The target is mouse acyl-coenzyme A thioesterase 13.

Target sequence: MSSMTQNLREVMKVMFKVPGFDRVLEKVTLVSAAPEKLICEMKVEEQHTNKLGTLHGGLTATLVDSISTMALMCTERGAPGVSVDMNITYMSPAKIGEEIVITAHILKQGKTLAFASVDLTNKTTGKLIAQGRHTKHLGN

Starting binder: SYAERLEEIREALREAAPKLEPKMLKALRRWLFFGDAGPKEEELSPEARELIREIERENREHIERKRRQ

Co-folded model of the target and the binder:
């Protein structure tokens, strides 16, 4: 297990398991961490769903936000940034019991802005559930 | 309560800090306290400011021990 992977698992314990909204991500597990690429997984459970039993669109947005931020923290600069813009395209549902893969890439990191993508796919079928784009301001 | 929440954050950061490289700990603190449109330091409660100072002290002590090794 790489030191980056160990570091990120400790980050996730703090961010996703202490009280607060981000605890909705407590069931997310880190699969791999590399510079500019992060892969996580989560099984869809009742607490993750809308009233029809499919992955809540708001939770998808939360995953895009948090997992892309973690991917940004893995870059050489390593700053988490502050959200400027987030766009999400919802393409298919994810049902209770299904496992989703969350893959984040840092597409570009300039002096003040970083651009990330996040794909949510069904682990078994590979079907695309949603795609996000996240622009973050890196500060000084 | 707010005080109980701050204490849970303090315990989590205390547990995590010695396991994190200094750059990652700095990034985590920024994300935790300032990630979205979080307050500036002067807008933080006295309790939150004290927590930040404690974490910074522990991180400096950790870095110093690593230099001696």

All structures and binding effects described here are computed predictions, not measurements.

The first mutant makes the binder swaps A12I in helix 1 and G35Q in helix 2. A12 only grazes target V14 and V18, and G35 brushes target G81 and V82. Bearing these swaps, the binder is predicted to bind with unchanged strength. I12 rests against target V14, K17 and V18, while Q35 skims target M15 and D22. Added contact evidently need not bring a gain, and the starting design remains the template, the best design so far.

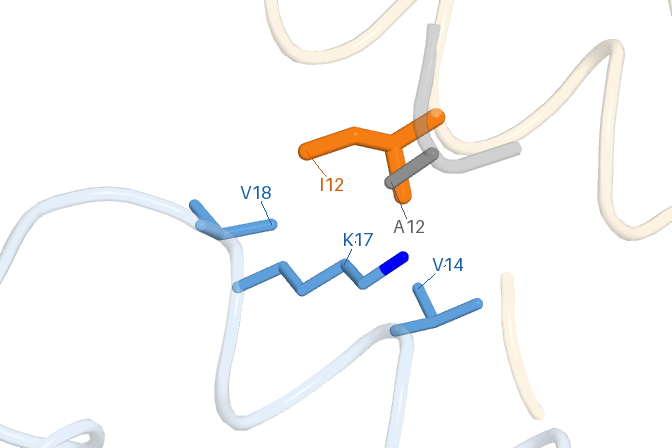
Binder swap A12I beside target V14, K17 and V18, with the old side chain gray, the new one orange and target residues blue. Throughout, dashed lines are the polar contacts of just the one model drawn; the text counts only contacts that most of the models share.

The next mutant pairs K19R with K23N. Binder K19 lies against target E10, near the like charge of target K13, and binder K23 hydrogen-bonds to the backbone of target T75 and E76. The bottom line on this pair is poorer predicted binding, so it is dropped. R19 still meets target E10, but N23 makes no lasting contact, and binder M24 loses target M73. Asparagine may be too short and polar to stand in for lysine, though its effect cannot be separated from that of K19R.

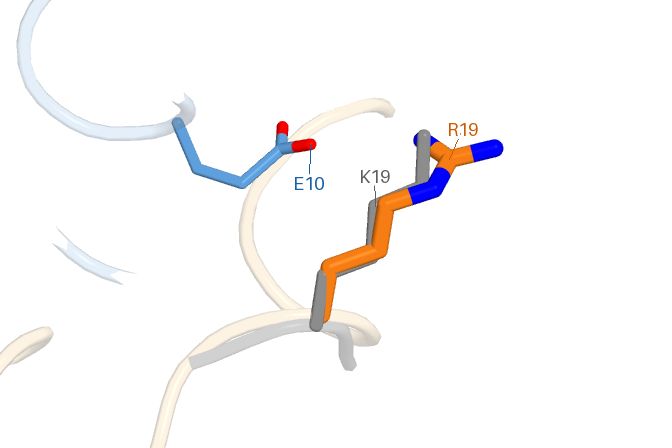
Binder swap K19R beside target E10.

K23L and G35T replace the same hydrogen-bonding lysine and the glycine beside target G81 and V82. In this variant, modelled recognition of the target is intact, and the template stays. L23 lightly touches target E76 and R77, T35 grazes target V82, and binder D36 gains contact with target V82 and a hydrogen bond to the backbone of target S83. The lysine's hydrogen bonds thus seem dispensable here, perhaps because leucine's hydrocarbon or the other changes compensate.

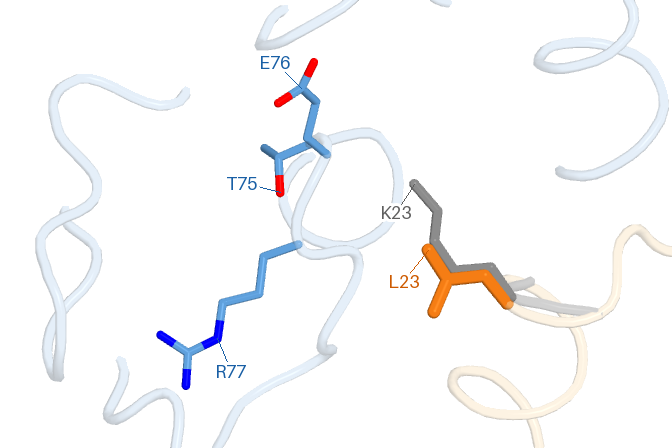
Binder swap K23L beside target T75, E76 and R77.

L20Y and L28I alter two binder leucines: L20, in the loop before helix 2, leans on target N7 and E10, while L28, in that helix, sits against target V11, V14 and M15. With both in place, the binder is predicted to fall far short of the template, and they are discarded. The mutant cannot be placed reliably on the target, so its contacts are unknown. Tyrosine may be too bulky, or isoleucine's branch near the backbone may fit the nonpolar patch poorly.

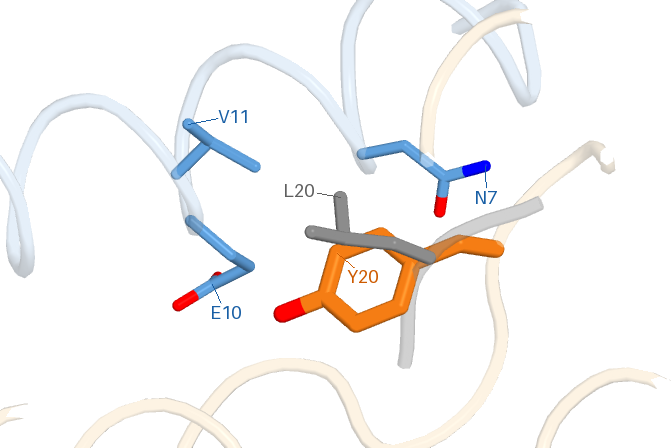
Binder swap L20Y beside target N7, E10 and V11.

Another mutant combines E8R, A12L, E21D and L32I. In binder helix 1, E8 touches target P19 and A12 grazes target V14 and V18. Loop residue E21 makes a backbone hydrogen bond to target N7, and L32 in helix 2 meets target M15. Bearing all four swaps, the binder is expected to bind more strongly, and it becomes the template.

R8 has no stable contact, L12 lies on target V18, D21 keeps the hydrogen bond while nestling against target N7, and I32 retains target M15. Binder A16 also reaches target E10. The larger nonpolar residue at 12 and the snugger fit at 21 are plausible contributors, but no single swap can take the credit.

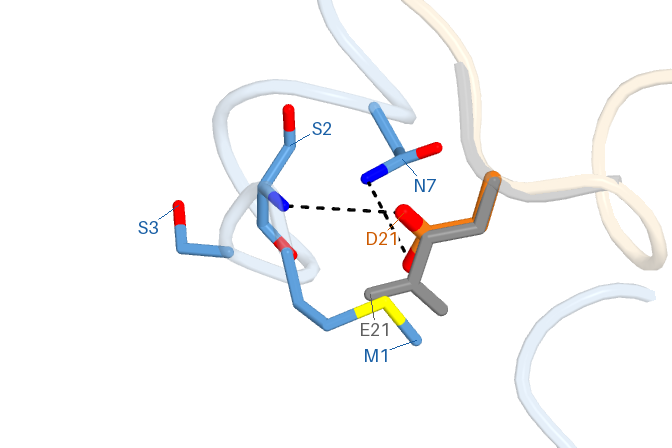
Binder swap E21D beside target M1, S2, S3 and N7.

D36A comes next, together with A48V. Binder D36 sits in a loop near target D65, another negative charge, while A48 in helix 3 has no regular target partner. The computed bottom line is that binding is unaffected, and neither swap is kept. A36 settles against target V82 and S83, but binder K23 loses its bond to target T75 and binder W31 loses target F16. Such losses may offset any relief from charge repulsion.

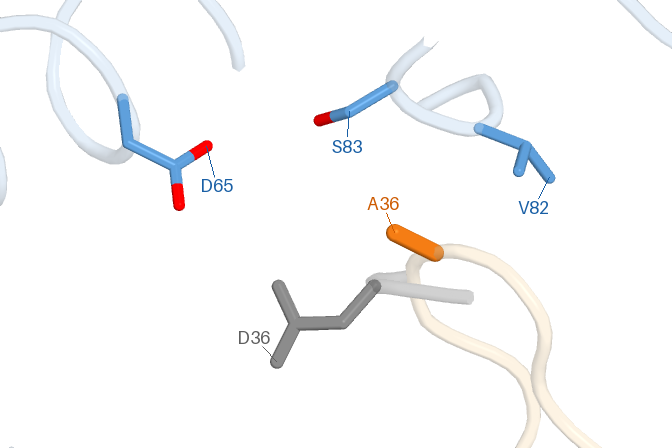
Binder swap D36A beside target D65, V82 and S83.

The following mutant again removes the acid near target D65 through D36A, now with P39A, at a binder loop position without lasting target contact. In this variant, predicted recognition is better, and both swaps enter the template. A36 only brushes target V82, and A39 stays out of contact. Less repulsion may help, as may freeing the loop from proline's constraint. Since D36A brought no gain alongside A48V, the credit belongs to this pair.

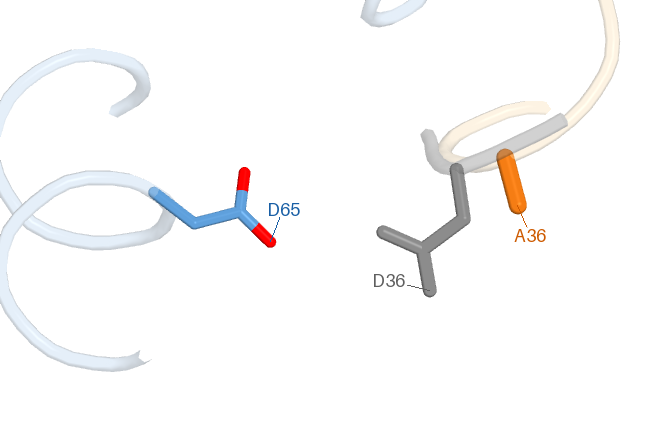
Binder swap D36A beside target D65.

Y2S changes a residue at the start of binder helix 1 that does not engage the target. With Y2S in place, the modelled binder appears to outbind the template slightly, and the swap is carried forward. Serine does not engage the target either, so contacts leave this small gain unexplained.

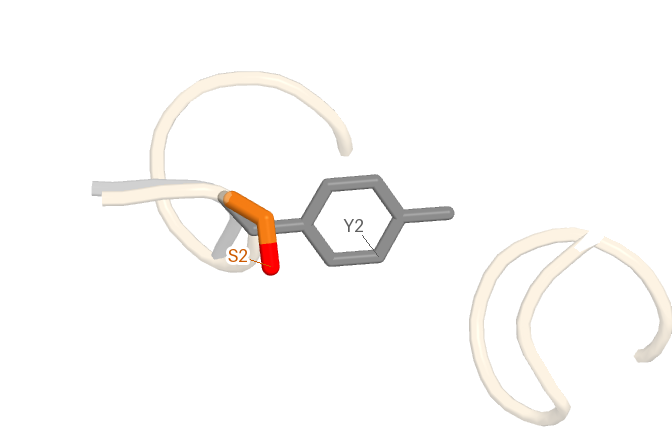
Binder swap Y2S, with no target residue near enough to draw.

K26R exchanges one positive side chain for another in binder helix 2, where K26 has no persistent target contact. Bearing K26R, the binder is predicted to bind as strongly as before, and the template is unchanged. R26 finds no partner, consistent with a conservative swap outside the interface, although binder L12 slips off target V18.

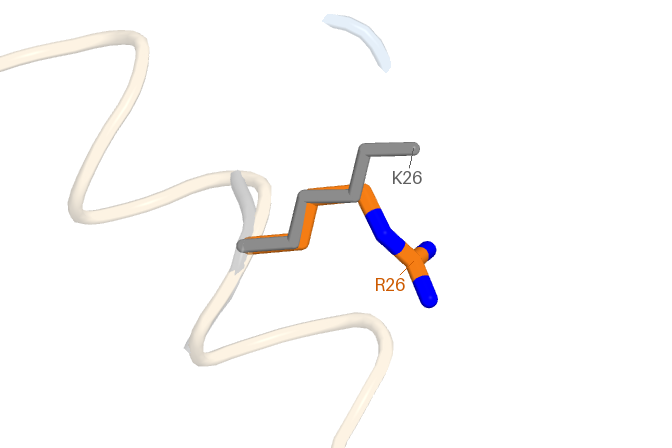
Binder swap K26R, with no target residue close enough to show.

R29L in binder helix 2 and E43D in the following loop both replace residues lacking stable target contacts. The bottom line is slightly improved predicted binding, and both join the template. Neither new residue holds on to the target. An effect on the binder's own fold is conceivable, but the contacts offer no explanation.

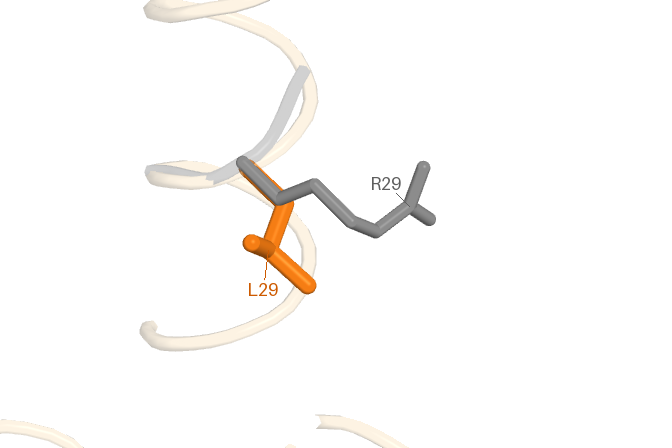
Binder swap R29L, with no target residue within drawing range.

I32R puts a charged side chain where binder I32 rests on target M15. In this variant, computed recognition is intact, and the template keeps isoleucine. R32 still lies against target M15, probably through the hydrocarbon part of its side chain. Elsewhere, binder R5 and I9 take over target V18 from L12, and binder D21 sits less closely against target N7.

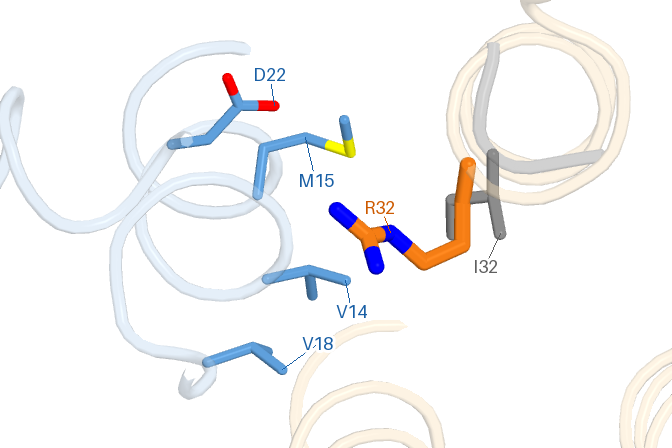
Binder swap I32R beside target V14, M15, V18 and D22.

M24I and A27L reshape the face of binder helix 2, where M24 touches target N7, L8, V11 and M73, and A27 also meets target M73. With these in place, the binder is predicted to match the template, which is retained. I24 contacts target M4 and N7, while L27 spans target M73 and P80. The larger residue at 27 may make up for the nonpolar contacts lost with methionine's long reach.

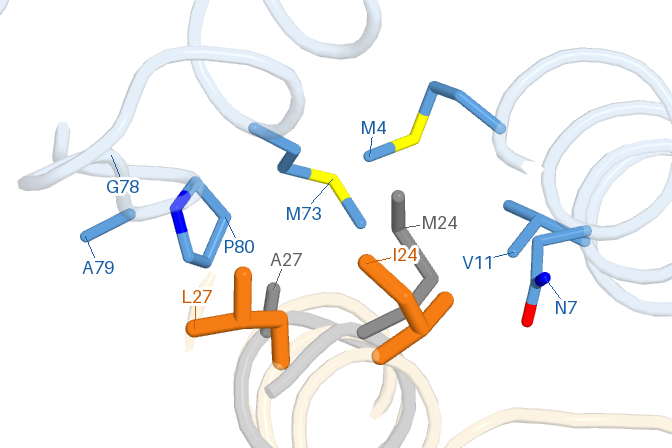
Binder swaps M24I and A27L among target M4, N7, V11, M73 and P80.

K23H and G38V replace the binder lysine bonded to the backbone of target T75 and E76, and a loop glycine that skims target V82. Bearing these swaps, the binder is expected to bind less strongly, so both are set aside. Neither new residue keeps a target contact, and binder M24 loses target L8. Histidine, like asparagine, may supply neither lysine's reach nor leucine's aliphatic surface, but valine could also strain the loop.

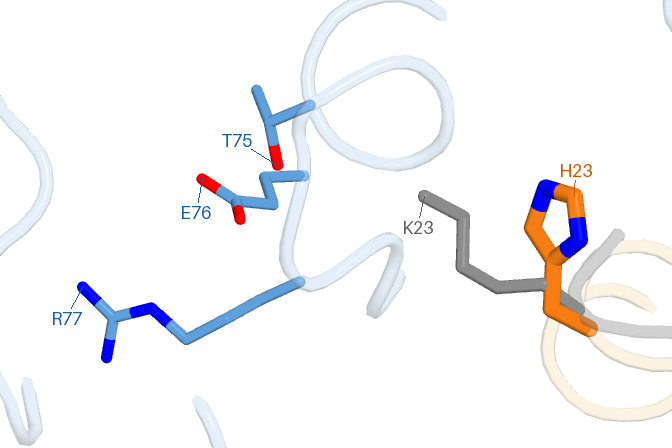
Binder swap K23H beside target T75, E76 and R77.

K26R returns alongside E58I in binder helix 3, with neither old residue in sustained contact with the target. In this variant, predicted recognition is better, and it becomes the template. The new residues also lack such contact, so the interface does not explain the gain. K26R alone was neutral on an earlier template, which points toward E58I or the combination.

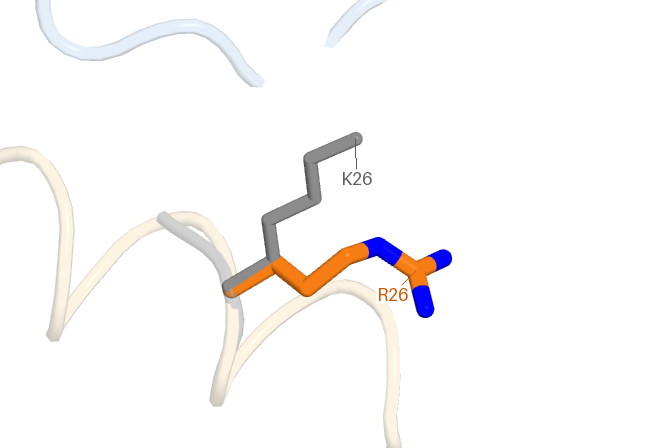
Binder swap K26R, with no target residue near enough to appear.

That mutant is the best overall, with far better predicted binding than the start and a confidently modelled interface. It carries Y2S, E8R, A12L, E21D, K26R, R29L, L32I, D36A, P39A, E43D and E58I.

Final binder: SSAERLERIRELLREAAPKLDPKMLRALLRWIFFGAAGAKEEDLSPEARELIREIERINREHIERKRRQ

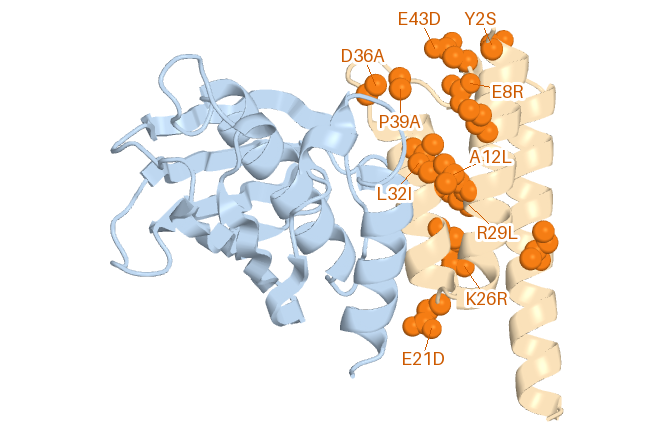
The final complex, with the target pale blue, the binder pale orange and side chains that differ from the start as orange spheres.

For this target, the predictions favor a largely nonpolar face on binder helix 2. M24, A27, L28, W31 and I32 together cover target V11, V14, M15 and M73, with binder R30 against target P80. W31, never swapped, also reaches target F16, S66, T69, M70 and P80, suggesting a place for a large aromatic. Binder position 32 tolerates arginine, and positions 24 and 27 accept isoleucine and leucine together.

Around that core, the favored binder has leucine at 12 against target V18, K19 and L20 against target E10, aspartate at 21 hydrogen-bonding to target S3 and N7, and lysine at 23 reaching the backbone of target T75 and E76. It also pairs a small neutral residue at 36, in place of the acid near target D65, with alanine at 39, and it benefits from swaps outside the interface. The combinations to avoid are K19R with K23N, K23H with G38V and, above all, L20Y with L28I.